Scientist: How does a nanobody grip a surface where greasy leucines lie among charged side chains? The target is the C-terminal domain of an actinomycete Sco4008-type HTH transcriptional repressor.

Target: MDAVEFDADDLPGWAVRMYDENLRHPELVRLVAWLRLERRPTGRLADPSGDEPKLAAIAAAQAAGRLRQGDPSDLLTLVIAMACAWSPTSSVYVATADEPAADHERRRALLRECVARAVAP

Starting nanobody: EVQLVESGGGVVQPGGSLRLSCAASGSISNFALMYWYRQAAGIERELIATISSRGPTLYVDSVKGRFTISRDNSENTMYLQMNSLRAEDTGLYYCAAQKGYFPPDGKYWGQGTLVTVSS

Here is the predicted structure of the unmutated complex.
């Protein structure tokens, strides 16, 4: 059971789950970022089989009118970017698990709202 | 479609050692990240060790210096060598794997192997 399981019908919730996962494992986020930067990547970063189900699910929700039109990959990219805004790779502010619960609650609420507005039809 | 099966758990005295194995039904060379988690009774699973397909590893502080994660792509198996075991290491040990480095979703999970550390 994966705490961060993808759900195209709840992209705001998925983003909040990623925020929480990044708080739980900041060193893993750093390791992954280091591996990516060492390779000097362009284009798709993940194994395509990891993203294809997500892209298909987004496209299906778009066809059903439940998500805004646009390139499914672009939408996924923006949702992930917003979810990681406070991760160890942030250029602005890195959230840590020991901050007050109210600060995390404020960020989760804003993240949820911003993602919801960004993906709405 | 990929199944992961842990083995090597058992009962051991404090200070003892165990080696856990995680055998995959398919090639592990396609997994960007593989993990060991443990779950003590009544608490959530916790990540304890990670190994990337490129070699780098990560450990939580409570196991650093005592546990070693490794993988053998030719045997489609990941290992956890556990030394200097303590009572607090008791729990179910799960392996997990994911094909991409990020996002951290879509993990395949094993079923767990029990480690009991008791005097």
């Amino acid at each position: 059971m994966d705490a961060v399981e993808f759900d195209a019908d709840d992209l705001p919730g998925w983003a909040v789950r990623m925020y929480d996962e990044n708080l739980r494992h900041p060193e893993l986020v750093r390791l992954v970022a280091w591996l990516r930067l060492e390779r000097r990547p362009t284009g798709r970063l993940a194994d395509p089989s990891g993203d294809e189900p997500k892209l298909a699910a987004i496209a299906a929700a778009q066809a059903a009118g439940r998500l805004r039109q646009g390139d499914p990959s672009d939408l996924l990219t923006l949702v992930i970017a917003m979810a990681c805004a406070w991760s160890p790779t942030s250029s602005v502010y890195v959230a840590t698990a020991d901050e007050p619960a109210a600060d995390h609650e404020r960020r989760r609420a804003l993240l949820r709202e911003c993602v919801a507005r960004a993906v709405a039809p | 479609e990929v199944q992961l099966v842990e083995s090597g758990g058992g009962v051991v005295q404090p200070g003892g050692s165990l080696r856990l194995s995680c055998a995959a039904s398919g090639s592990i060379s396609n997994f960007a990240l593989m993990y060991w988690y443990r779950q003590a009774a009544g608490i959530e699973r916790e990540l304890i060790a990670t190994i990337s397909s490129r070699g780098p590893t990560l450990y939580v502080d409570s196991v650093k210096g005592r546990f070693t994660i490794s993988r053998d792509n030719s045997e489609n198996t990941m290992y956890l060598q556990m030394n200097s075991l303590r009572a607090e290491d008791t729990g179910l040990y799960y392996c997990a794997a994911q094909k991409g480095y990020f996002p951290p979703d879509g993990k395949y999970w094993g079923q767990g192997t029990l480690v009991t550390v008791s005097s």

Colleague: All structures and binding outcomes here are computed, not measured. Numbering runs sequentially along each chain, without an antibody scheme.

Scientist: Binder L58, in CDR2, rests against target E27, L28 and L31. Would L58->R make a stronger or weaker binder?

Colleague: Far weaker, by prediction. No reliable pose emerges. Arginine's charge probably suits the two leucines poorly, despite the nearby glutamate.

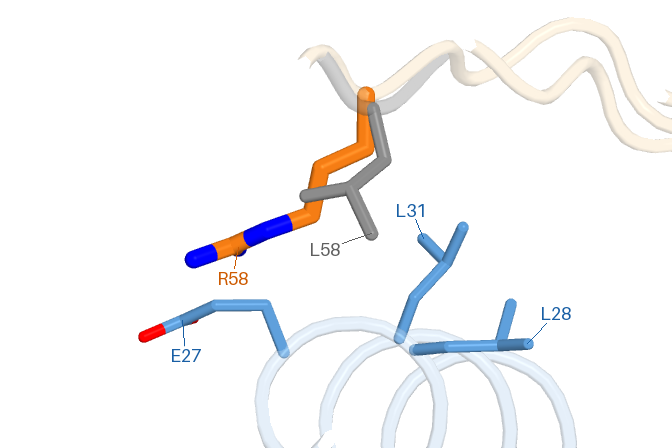
L58->R overlaid on the earlier pose, with the old side chain gray, the new orange, and target E27, L28 and L31 blue. Throughout, dashed lines are the polar contacts of just the one model drawn; the text goes by what most predictions agree on, which may be fewer bonds.

Scientist: In CDR3, P104 contacts target V4 and E21. Does binding rise after P104->Y?

Colleague: Yes, predicted binding rises sharply, and the swap is kept. Tyrosine retains both contacts and adds target N22, hydrogen-bonding to its backbone and side chain. That anchoring probably helps, though the whole pose also shifts.

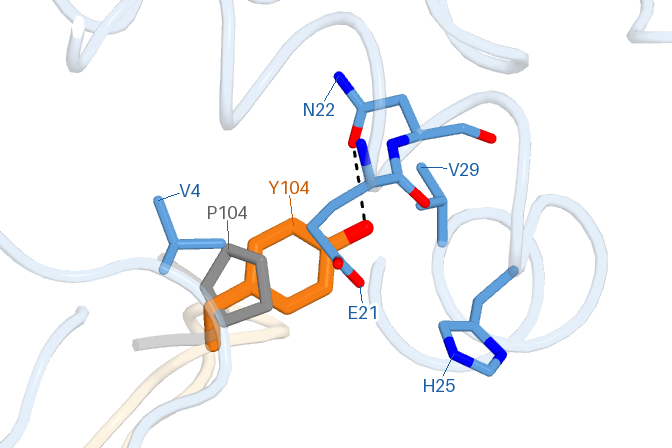
P104->Y with target V4, E21 and N22.

Scientist: CDR3's Y101 now meets target L35, R36, R39 and P41, and its backbone hydrogen-bonds to R36 and L45. Is Y101->L worse than the best design so far?

Colleague: No, they're predicted to be comparable, so tyrosine stays. Leucine preserves those contacts and backbone bonds, suggesting the ring is dispensable.

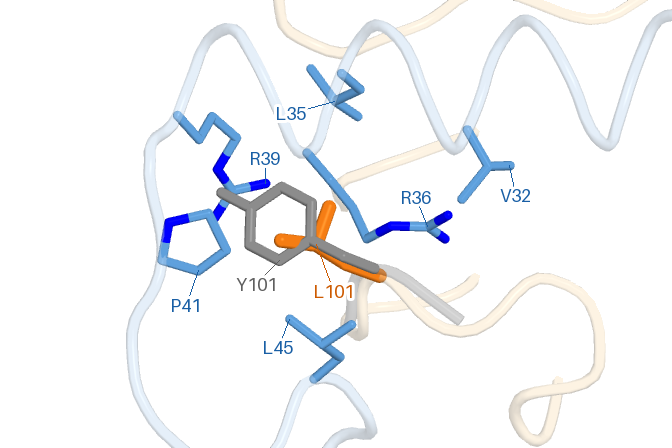
Y101->L with target L35, R36, R39 and L45.

Scientist: Next door, binder F102 touches target A46 and I80. In deciding what to keep, should we expect F102->P to bind worse?

Colleague: Yes, far worse in the model. The pose shifts, proline meets target V32 instead, and binder Y101 loses its bond to target R36. Proline probably lacks the reach and constrains the loop.

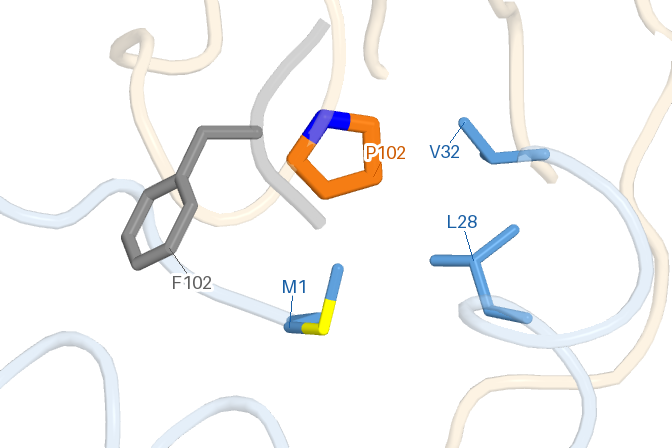
F102->P with target L28 and V32, the old binder overlaid on the new pose.

Scientist: CDR3's D105 contacts target A46 and hydrogen-bonds to the backbone of D47. Does D105->V bind less or more avidly?

Colleague: About equally, as modelled, so aspartate stays. Valine only grazes target A46, while binder F102 gains target M18 and C84, perhaps offsetting the lost bond.

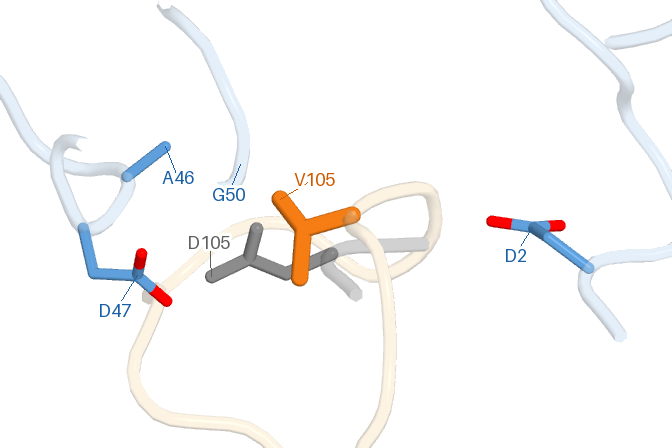
D105->V with target A46 and D47.

Scientist: Back at binder L58, against target E27, L28 and L31, would L58->G be preferred over the best design so far?

Colleague: No, it is predicted to bind worse. Glycine scarcely reaches target L31, and the pose moves. With the arginine result, this suggests the patch needs nonpolar bulk.

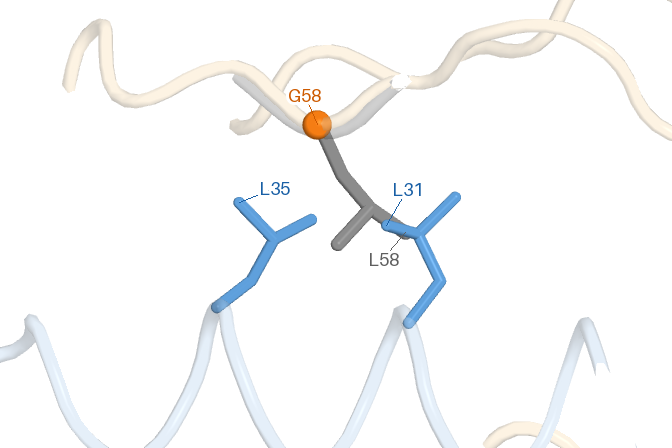
L58->G with target L31 and L35, the old binder overlaid on the new pose.

Scientist: CDR2's R54 lies against target W34, L35 and the like-charged R39. Would R54->S be stronger or weaker?

Colleague: Neither; predicted binding is comparable, and arginine stays. Serine just brushes target L35, E38 and R39. Relief of repulsion may balance the lost packing.

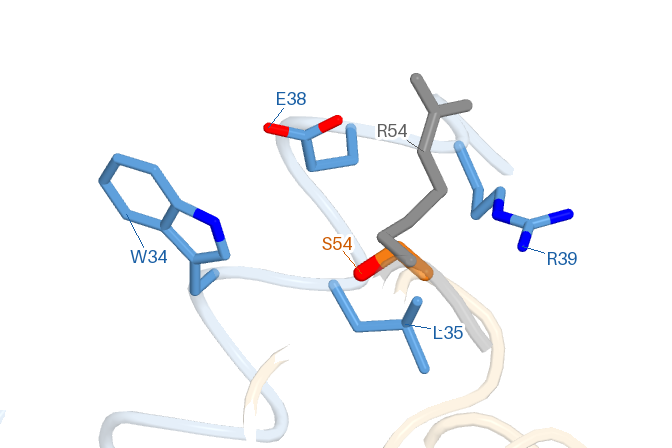
R54->S with target W34, L35, E38 and R39.

Scientist: Binder D105 still holds target A46 and the D47 backbone. Does binding rise after D105->K?

Colleague: No, predicted binding falls steeply, with no dependable pose. Since valine is tolerated, losing aspartate seems an insufficient explanation. Lysine may repel target K54, the aspartate's salt-bridge partner in the starting design.

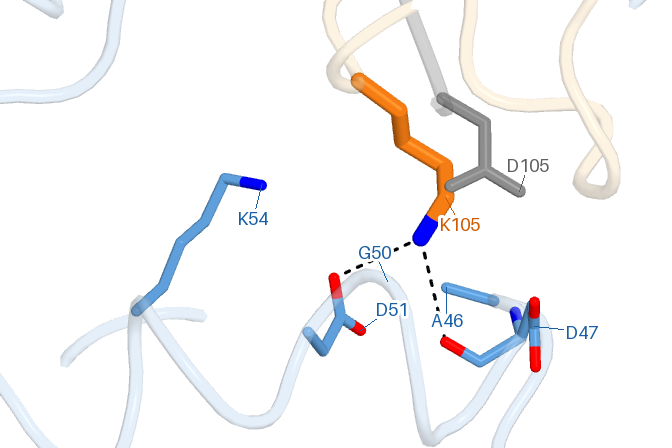
D105->K with target A46, D47 and K54.

Scientist: CDR2's S53 hydrogen-bonds to target R39. Is the S53->Y variant worse at binding?

Colleague: Yes, much worse, by prediction. Tyrosine loses that bond and hardly touches the arginine, while binder L33 and S52 lose target L31. The ring may be too bulky here.

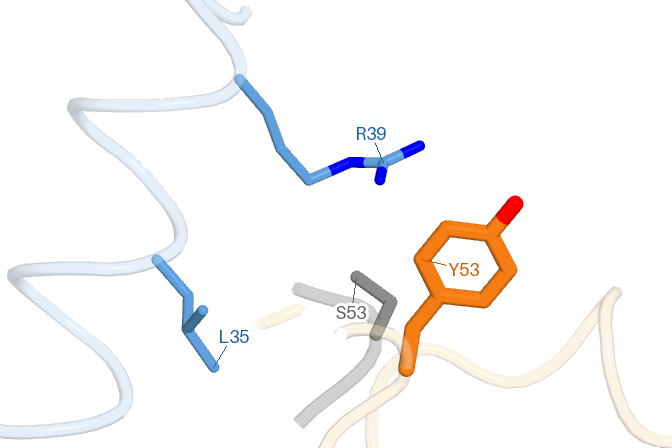
S53->Y with target L35 and R39.

Scientist: CDR3's G106 has no consistent target contact. Should G106->Y bind worse than the best design so far?

Colleague: No, it is expected to bind better, and it carries forward. Tyrosine settles against target S49, probably using unoccupied surface, although binder W109 loses target M1.

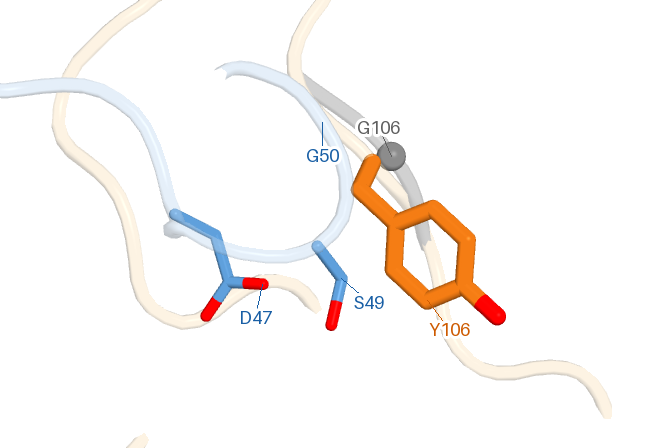
G106->Y with target D47, S49 and G50.

Scientist: CDR1's A32 only grazes target L35. Does A32->V bind less or more avidly?

Colleague: More avidly in the prediction, so it joins the two new tyrosines. Valine still only grazes that leucine. Binder Y106 gains target D47 and binder L33 loses target V32, but the contacts don't clearly explain the improvement.

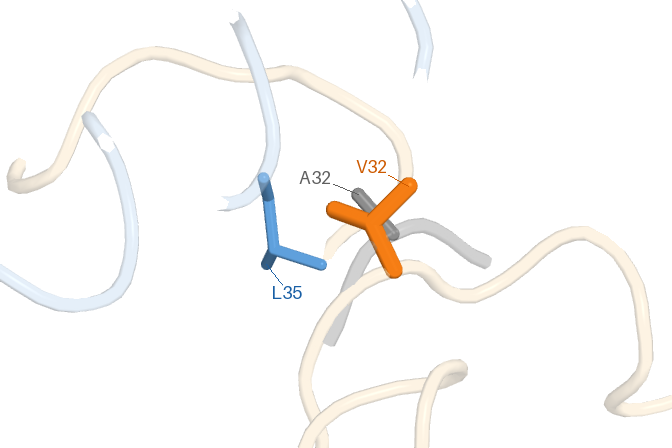
A32->V with target L35.

Scientist: CDR3's P103 sits on target V32. Would P103->L be preferred?

Colleague: No, neither is predicted to bind better, so proline stays. Leucine reaches target L28 and V29 as well, but the added packing may merely repay the loss of proline's rigidity.

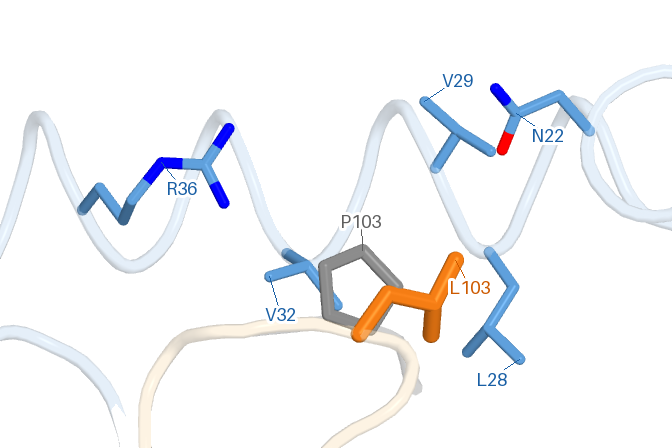
P103->L with target L28, V29 and V32.

Scientist: CDR3's G100 skims the target loop at L45, A46 and D47. Would G100->Y give a stronger or weaker binder?

Colleague: Weaker, as computed. Yet tyrosine lies against all those residues and target P48, so contacts don't explain it. Perhaps glycine allows a backbone shape that tyrosine strains.

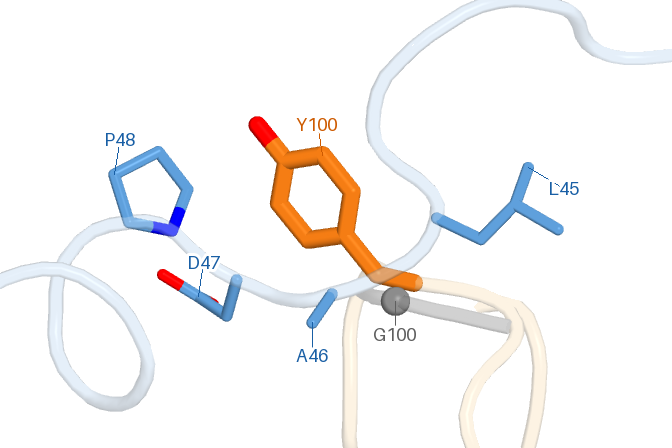
G100->Y with target L45, A46, D47 and P48.

Scientist: Binder Y101 still meets target L35, R36, R39 and P41, with backbone bonds to R36 and L45. Does binding rise after Y101->F?

Colleague: No, predicted binding stays flat, and tyrosine remains. Phenylalanine keeps the same interactions. As with leucine, hydrophobic bulk and backbone bonding seem sufficient without the hydroxyl.

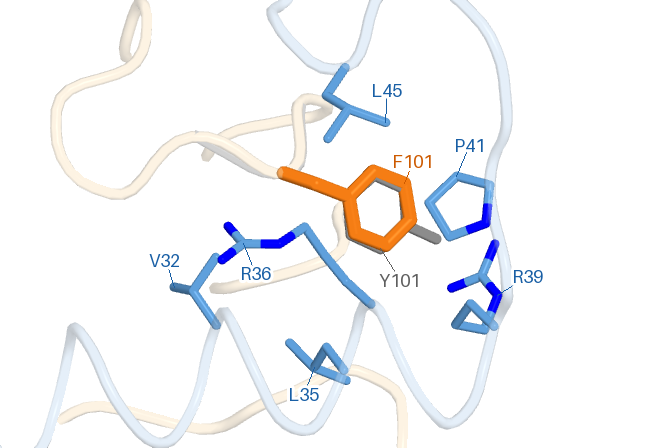
Y101->F with target L35, R36, R39 and P41.

Scientist: Binder Y106 covers target D47, S49 and G50. Is Y106->E worse than the best design so far?

Colleague: Yes, far worse by prediction. Glutamate retains only target G50. It gives up the ring's broad face and probably brings negative charge too near target D47.

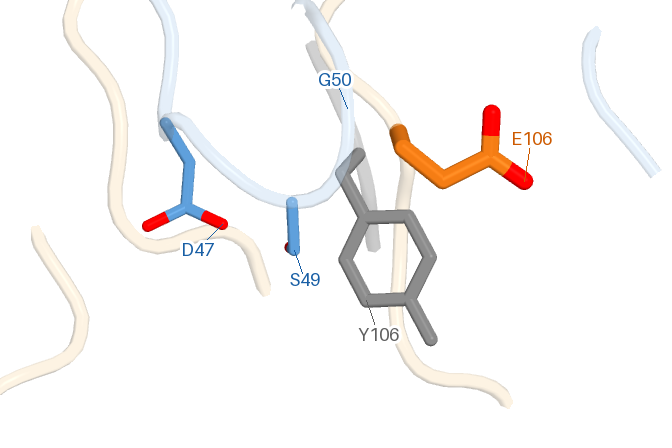
Y106->E with target D47, S49 and G50.

Scientist: Binder Y104 nestles among target V4, M18, E21 and N22, hydrogen-bonding to N22. Should Y104->G bind worse?

Colleague: Yes, it is expected to bind far worse. Glycine makes no lasting contact, and binder F102 loses target A46. This supports reading the tyrosine as an anchor.

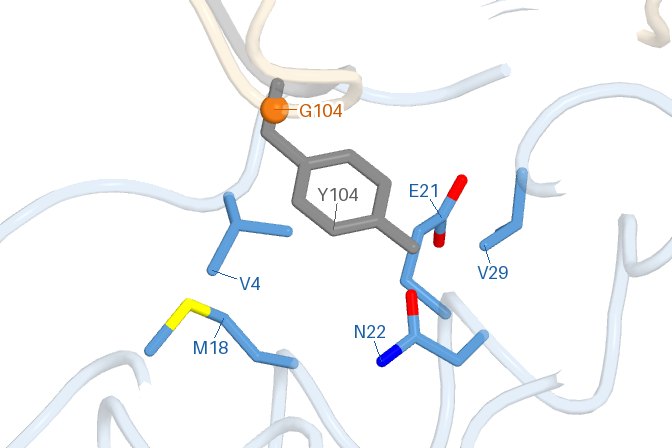
Y104->G with target V4, M18, E21 and N22.

Scientist: Which design comes out best overall?

Colleague: P104->Y + G106->Y + A32->V, which has a confidently modelled interface and is predicted to bind far better than the start.

Its sequence: EVQLVESGGGVVQPGGSLRLSCAASGSISNFVLMYWYRQAAGIERELIATISSRGPTLYVDSVKGRFTISRDNSENTMYLQMNSLRAEDTGLYYCAAQKGYFPYDYKYWGQGTLVTVSS

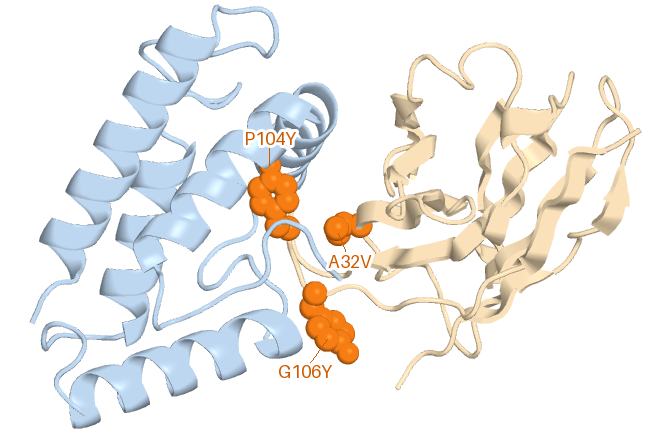
The final complex, with the target pale blue, the binder pale orange and the changed side chains as orange spheres.

Scientist: So what does this target want from a binder?

Colleague: The predictions favor a CDR3 with tyrosine at 104 to pack and hydrogen-bond at target N22, phenylalanine at 102 reaching target I80, and tyrosine at 106 over target S49. Binder position 101 accepts tyrosine, phenylalanine or leucine with its backbone bonds intact. In CDR2, they favor leucine at 58 against the target's leucines and a small hydrogen-bonding serine at 53. Valine at binder 32 helps for unclear reasons, while 54 and 103 show some latitude.

On the binder, they argue against positive charge at 58 or 105, glutamate at 106, proline at 102, glycine at 58 or 104, and tyrosine at 53 or 100. Touching more of the target does not by itself improve predicted binding.